The target was an annexin from Pentapetalae, possibly a single domain of it.

Target sequence: MCLLQLLVSLVSSYRYEGEEVNMTLAKQEAKLIHEKIKDKHYNDEDFIRILSTRSKAQINATFNRYQDNHGEEILKSLEEGDEDDKFLGLLRSTIQCLTRPELYFVDVLRSAINKTGTDEGALTRIVTTRAEIDLKVIGQEYQRRNSIPLEKAITKDTRGDYEKMLIALLGEDDA

Starting minibinder sequence: ESEREKIRRRFLESIGFIEEIAEIFAKFLDDEEKEEVERVIEIQYPKRVERYRRKMEEVDREERNN

Predicted complex (target, then binder):
């Protein structure tokens, strides 16, 4: 029930898309979030509402304030929790996807390409959904962390028309 | 980045986020819960498409008035 409710909240809410930032709100919500993490209330209703509805710019401001006030990044605080807590793990992945998408997608791509039988579902999803957004940045970060260009990693594990389609999407900005 | 390009990017990010959240959670959902998620997402896609269409109409209207 709790896990499904969290997911429904995240996918059903319209996220504000503006770039303006309310620093008073950022300070207030950073304090609230720190208290919830300290008390291990990871499924807190207010915490989830913030993640579901605030703009990415506002969330980033809140998490910068969290780091300023408490001396560590929120993702680090969440790594220090109980590794067996599924809600905590989901929260970390969601926050990483929201605030550091290039790092999140590089991790997924590395797993997809290194997996026995190559996870073509994840590979296709990421390449097609990010091609017009930040796939170039994701590729640069992939190379930085894995020392091989994303194109080459894909070519090693894929063949034929599927490979050609993925490579074309990676070079979409070249035209 | 033009206003049309911005609207398109935000729409695609909104759709992609929904798909990615579903993938993050899928490891922990049973088949009944997955079906419920699919129903919720199916309701959301038309709403996101309609919001996108309305925003593009607003841009078209403003360009005709210039």
């Amino acid at each position: 029930m709790c896990l499904l409710q969290l997911l429904v909240s995240l996918v059903s809410s319209y996220r504000y898309e503006g770039e303006e930032v309310n620093m008073t709100l950022a300070k207030q919500e950073a304090k609230l979030i720190h208290e919830k993490i300290k008390d291990k209330h990871y499924n807190d209703e207010d915490f989830i509402r913030i993640l579901s509805t605030r703009s990415k710019a506002q969330i980033n401001a809140t998490f910068n304030r969290y780091q300023d006030n408490h001396g560590e990044e929120i993702l680090k605080s969440l790594e220090e929790g109980d590794e067996d807590d599924k809600f905590l793990g989901l929260l970390r992945s969601t926050i990483q996807c929201l605030t550091r998408p290039e790092l999140y997608f590089v991790d997924v791509l590395r797993s997809a390409i290194n997996k026995t039988g190559t996870d073509e579902g994840a590979l296709t999803r990421i390449v097609t959904t990010r091609a017009e957004i930040d796939l170039k940045v994701i590729g640069q970060e992939y190379q930085r962390r894995n020392s091989i260009p994303l194109e080459k990693a894909i070519t090693k594990d894929t063949r034929g028309d599927y490979e050609k389609m993925l490579i074309a999407l990676l070079g979409e900005d070249d035209a | 980045e033009s206003e049309r390009e911005k609207i398109r990017r935000r729409f695609l990010e909104s759709i992609g986020f929904i798909e990615e959240i579903a993938e993050i959670f899928a490891k922990f959902l049973d088949d009944e819960e997955k079906e419920e998620v699919e129903r919720v997402i199916e309701i959301q896609y038309p709403k996101r498409v309609e919001r996108y269409r309305r925003k593009m109409e607003e841009v078209d209207r403003e360009e005709r008035n210039n």

All structures, and all judgments of whether a mutation helped, hurt or preserved binding, were computed rather than measured.

## Step 1: Positions 23 and 25

Under E to P at position 23 and F to L at position 25, predicted affinity went down. The binder's E23 had formed a salt bridge with target R125, whereas proline made no lasting contact. Leucine at 25 kept target L7 and L90 but traded L3, L6 and L10 for S93 and T94. The lost charge pair, proline's strain on the helix or reduced hydrophobic coverage could each have contributed.

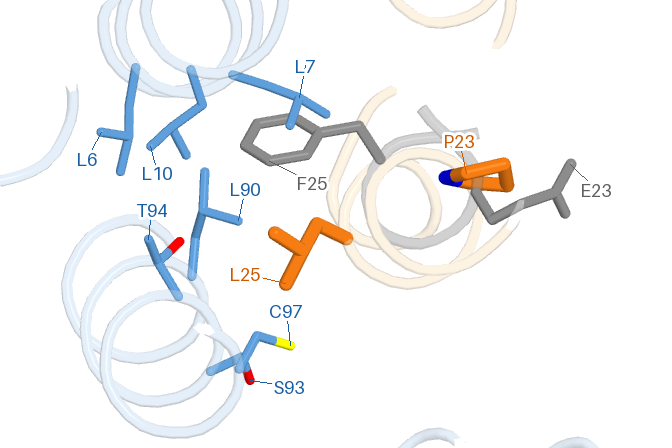
F to L at position 25 and E to P at position 23, with old side chains in gray, new ones in orange and target residues, including L7, L10 and L90, in blue. These views use one predicted model apiece and draw its polar contacts as dashes; the text goes by what most predictions agree on, which may be fewer bonds.

## Step 2: Position 46

Versus the current lead, still the starting design, P to E at position 46 was predicted to bind far worse. P46, in the binder's second helix, had no stable target contact, yet the variant could not be placed reliably on the target. The contacts did not explain this loss.

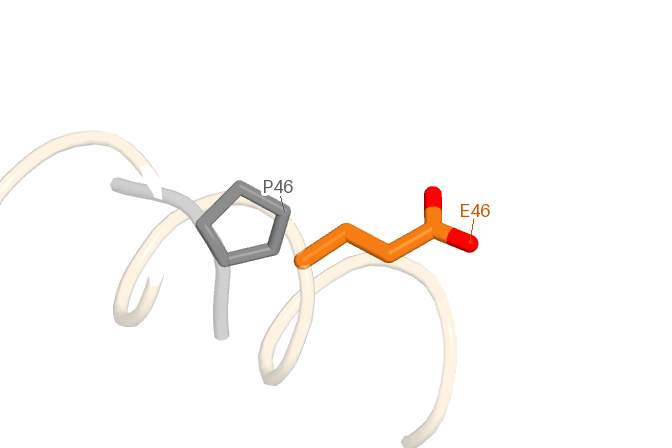
P to E at position 46, with no target residue near enough to be drawn.

## Step 3: Positions 10 and 28

Relative to the current lead, R to N at position 10 with F to T at position 28 made the modelled interaction stronger. Asparagine stayed against target E17 but lacked arginine's hydrogen bond to its backbone. Threonine kept phenylalanine's contacts with target K86 and L90, and binder F17 gained target L10. Neither mutation could be credited alone, and both were carried forward.

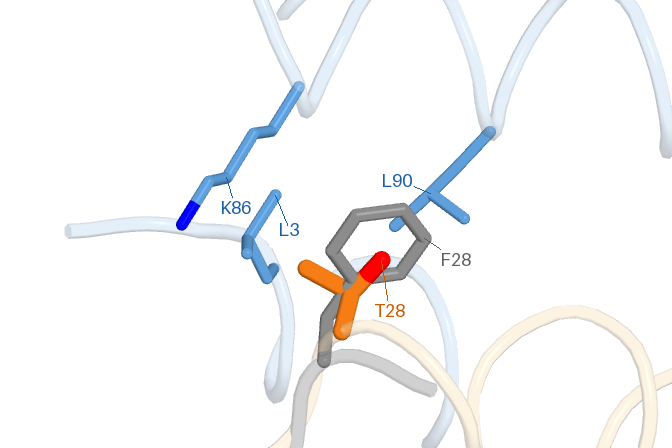
F to T at position 28, beside target L3, K86 and L90.

## Step 4: Position 13

When introduced into this binder, E to F at position 13 impaired predicted binding. The glutamate had rested against target I133 and formed a salt bridge with K56. Phenylalanine touched both but could not pair with the lysine's charge, which probably mattered more than added hydrophobic surface.

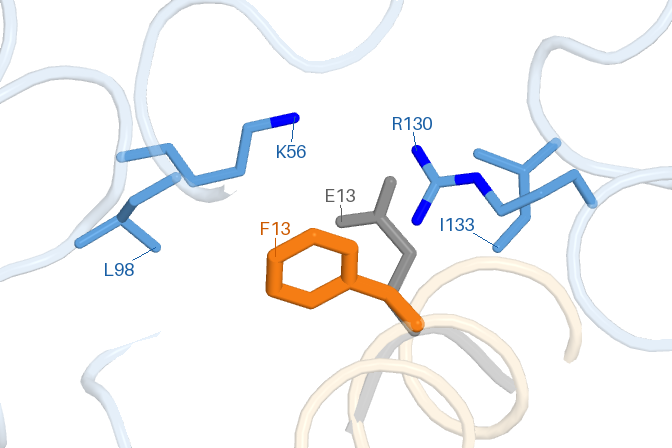
E to F at position 13, near target K56, R130 and I133.

## Step 5: Position 24

With I to L at position 24, computed affinity went up. Isoleucine had contacted target S93 and Y104, while leucine lay against L90 and S93. Target C97 also switched partners, from binder E20 to F17. Leucine is the same size but branches farther from the backbone, which may have suited both the helix and this surface. The mutation was kept.

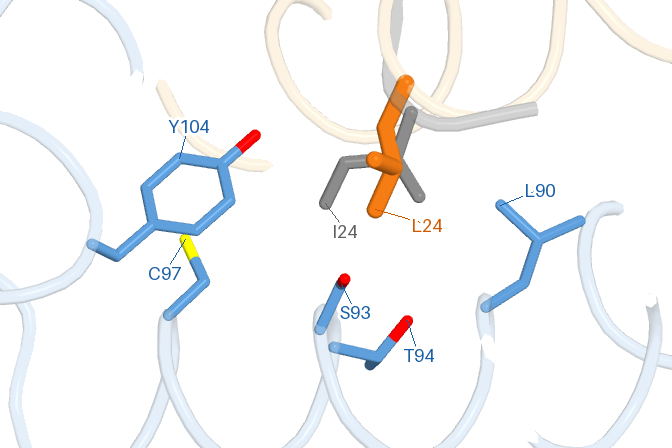
I to L at position 24, among target L90, S93 and Y104.

## Step 6: Position 36

The variant with E to S at position 36 was predicted to bind about as well as the current lead. Both side chains touched target L4, a contact that apparently needed neither glutamate's length nor its charge. The lead retained E36.

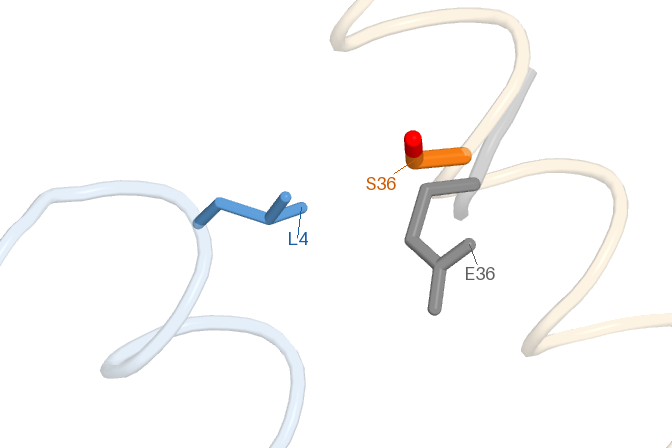
E to S at position 36, next to target L4.

## Step 7: Positions 17 and 18

Together, F to W at position 17 and I to F at position 18 made the predicted interaction far weaker. Binder F17 had nestled against target L10, C97 and L98, and binder I18 against target V11. No dependable binding arrangement emerged for the variant. Both replacements were larger, so crowding was plausible, though it could have arisen at either position.

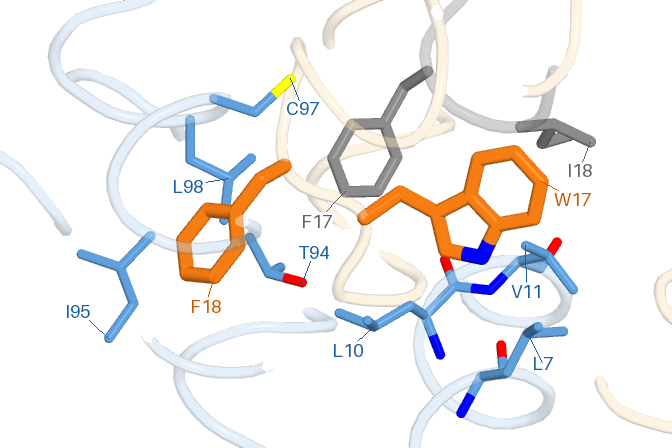
F to W at position 17 and I to F at position 18, laid onto the earlier design's pose near target L10, V11, C97 and L98.

## Step 8: Positions 28 and 48

Introducing T to N at position 28 and R to E at position 48 severely impaired modelled binding. Binder T28 had touched target L3, K86 and L90. Binder R48 had lain against target Y14 and hydrogen-bonded to the backbone of V11 and S13. The variant's placement was uncertain. Glutamate cannot donate hydrogen bonds to backbone carbonyls as arginine can, a possible cause, although neither mutation was tested alone.

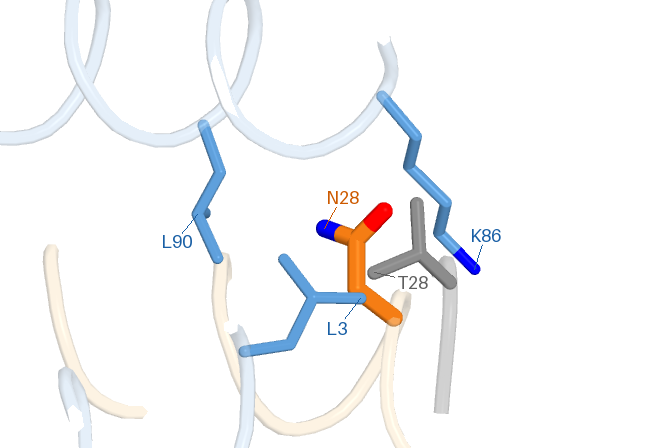
T to N at position 28, with target L3, K86 and L90.

## Step 9: Positions 21 and 44

Under I to W at position 21 and Q to L at position 44, predicted affinity fell sharply. Binder I21 had fitted among target L10, V11 and T94, while binder Q44 had touched target S12. The variant yielded no trustworthy complex. Tryptophan may have been too bulky for isoleucine's place, but a contribution from position 44 could not be excluded.

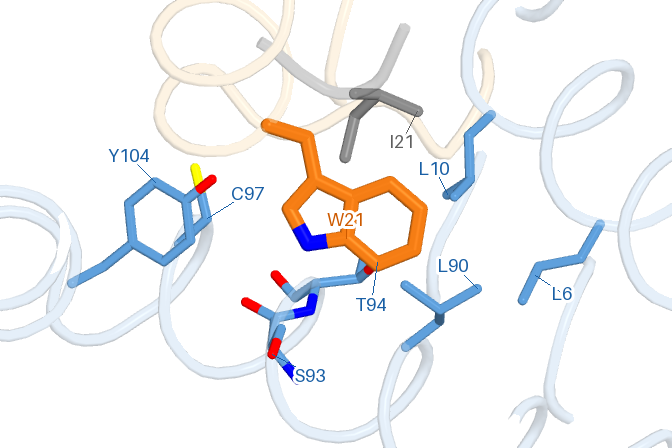
I to W at position 21, overlaid on the earlier design's pose among target L10, L90, T94 and C97.

## Step 10: Position 20

Versus the current lead, E to K at position 20 was predicted to bind far worse. The glutamate had made a hydrogen bond to target Y104 and a salt bridge with R125. Lysine still touched target Y104 and F105, but lost both polar interactions and brought its positive charge close to target R130. Attraction had probably given way to repulsion.

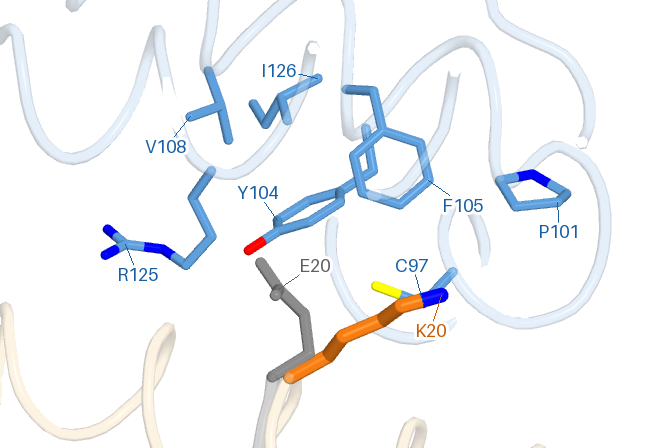
E to K at position 20, near target Y104, F105 and R125.

## Step 11: Position 51

Relative to the current lead, R to Y at position 51 made the computed interaction neither stronger nor weaker. Tyrosine preserved the contact with target Y14 but gave up the salt bridge to target E17. Binder N10 gained a hydrogen bond to that glutamate, perhaps compensating. The mutation was not adopted.

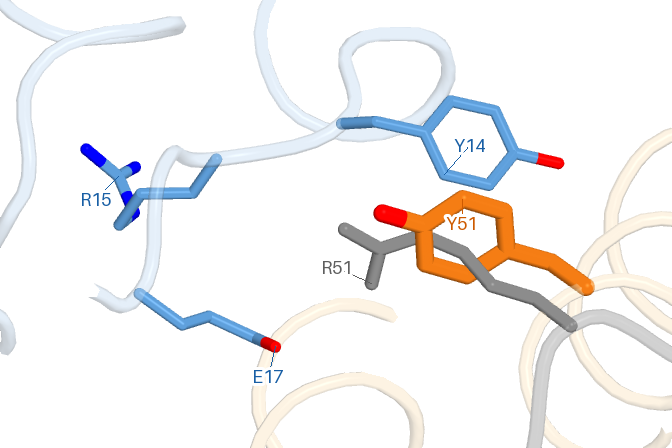
R to Y at position 51, beside target Y14, R15 and E17.

## Step 12: Positions 28 and 51

When introduced together, T to F at position 28 and R to H at position 51 had essentially no effect on predicted binding. Phenylalanine met target L3, K86 and L90, as threonine had. Histidine kept target Y14 without the salt bridge to E17, and binder K47 gained a backbone hydrogen bond with target Y14. The lead was unchanged. Restoring F28 at no net cost was a further reason not to credit step 3 to threonine alone.

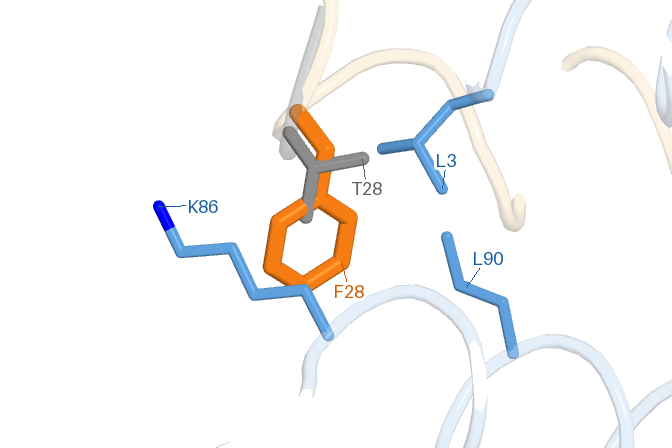
T to F at position 28, alongside target L3, K86 and L90.

## Step 13: Position 44

With Q to G at position 44, modelled affinity rose. Glutamine had touched target S12, whereas glycine only grazed Y14. Elsewhere, binder E19, E33 and I41 gained contacts with target R125, L4 and V11, respectively, while binder I21 lost target V11. Removing the side chain may have let the helices settle more favorably, despite glycine's usual cost to helix stability. This variant became the current lead.

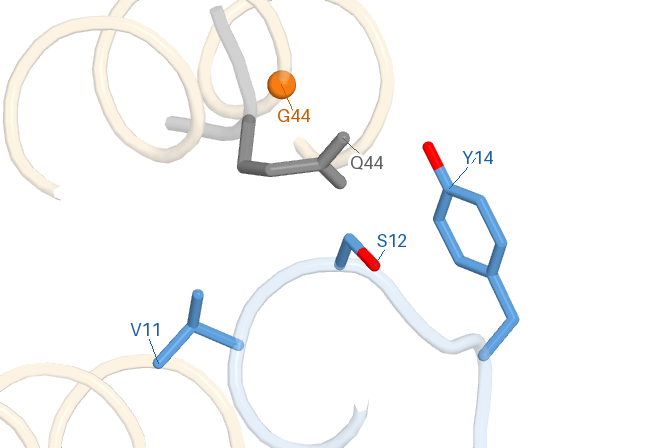
Q to G at position 44, near target V11, S12 and Y14.

## Step 14: Position 14

The variant with S to R at position 14 was expected to bind worse than the current lead. Serine had made no persistent target contact. Arginine put a positive charge near target R15, so repulsion was the likely explanation.

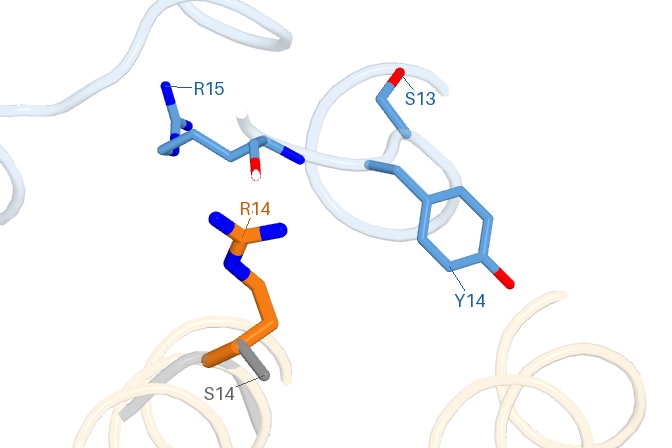
S to R at position 14, with target S13, Y14 and R15.

## Step 15: Position 24

Relative to the current lead, L to I at position 24 made the predicted interaction weaker. Isoleucine kept target L90 and S93 and added Y104. Among other shifts, binder E23 gained a salt bridge with target R125, while binder I21 and T28 lost target L7 and L3, respectively. This reversal agreed with step 5, suggesting that leucine's shape mattered more than reaching Y104.

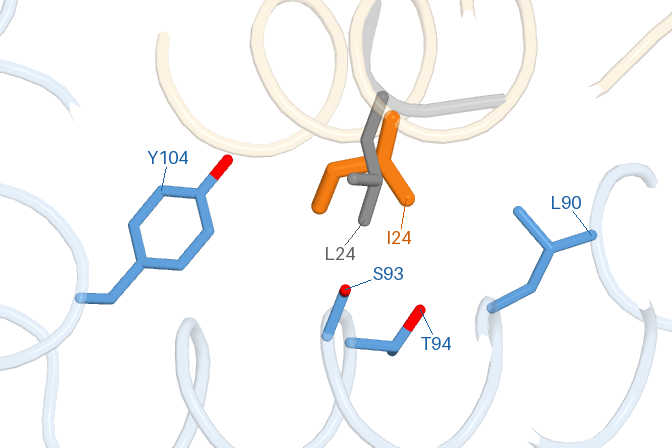
L to I at position 24, among target L90, S93, T94 and Y104.

## Step 16: Position 20

Introducing E to M at position 20 greatly impaired computed binding. Methionine lay against target C97, P101, Y104 and F105, but lacked glutamate's hydrogen bond to Y104 and salt bridge with R125. Since a neutral residue also fared badly, the loss of these polar interactions probably mattered in step 10 too, beyond any repulsion.

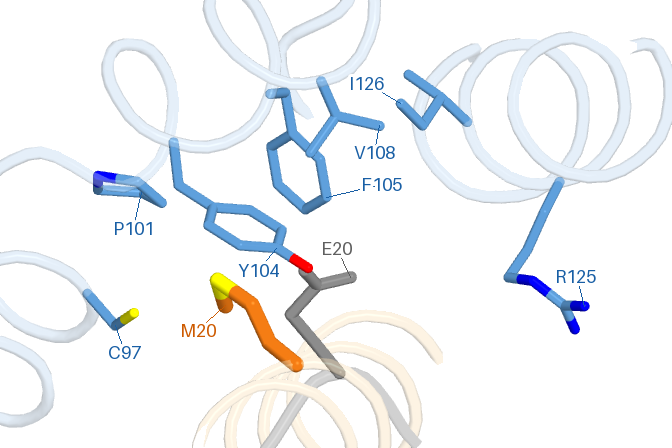
E to M at position 20, near target C97, P101, Y104, F105 and R125.

## Step 17: Position 33

Under E to M at position 33, predicted affinity went down. Glutamate had rested against target L4, which methionine only brushed despite being more hydrophobic. Binder L29 and V40 gained contacts, but binder E19, I21 and T28 lost theirs with target R125, L7 and L3, respectively. The exchange was apparently unfavorable.

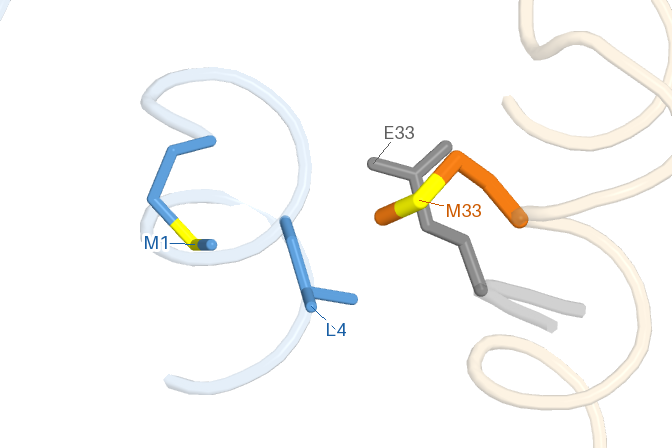
E to M at position 33, beside target M1 and L4.

## The resulting design and the target's preferences

The best design came from step 13 and carried R to N at position 10, I to L at position 24, F to T at position 28 and Q to G at position 44. It was predicted to bind far better than the start, with a confidently modelled interface.

Final sequence: ESEREKIRRNFLESIGFIEEIAELFAKTLDDEEKEEVERVIEIGYPKRVERYRRKMEEVDREERNN

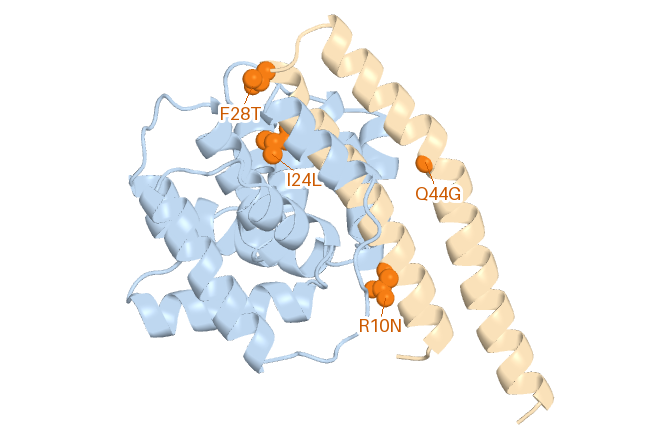
The whole final complex, with the target in pale blue, the binder in pale orange and side chains that differ from the start as orange spheres.

The predictions favored a hydrophobic face on the binder's first helix, formed by F17, I18, I21, L24 and F25, against target L7, L10, V11, L90 and L98. Leucine was preferred to isoleucine at 24. Beside this face they favored glutamates: at 20 for target Y104 and R125, and at 13 for target K56 and R130.

On the second helix, glycine was preferred to glutamine at 44, and P46 and E33 were best retained. Binder R48 supplied hydrogen bonds to the target backbone and seemed worth preserving, although it was changed only in a pair. Positions 36 and 51 tolerated the replacements tried, and 28 accommodated threonine or phenylalanine.

The predictions argued against replacing the glutamate at 13 or 20 and against positive charge at 14, near target R15. On the less certain evidence of paired mutations, they also disfavored larger aromatics at 17, 18 and 21, proline at 23 and a smaller side chain at 25.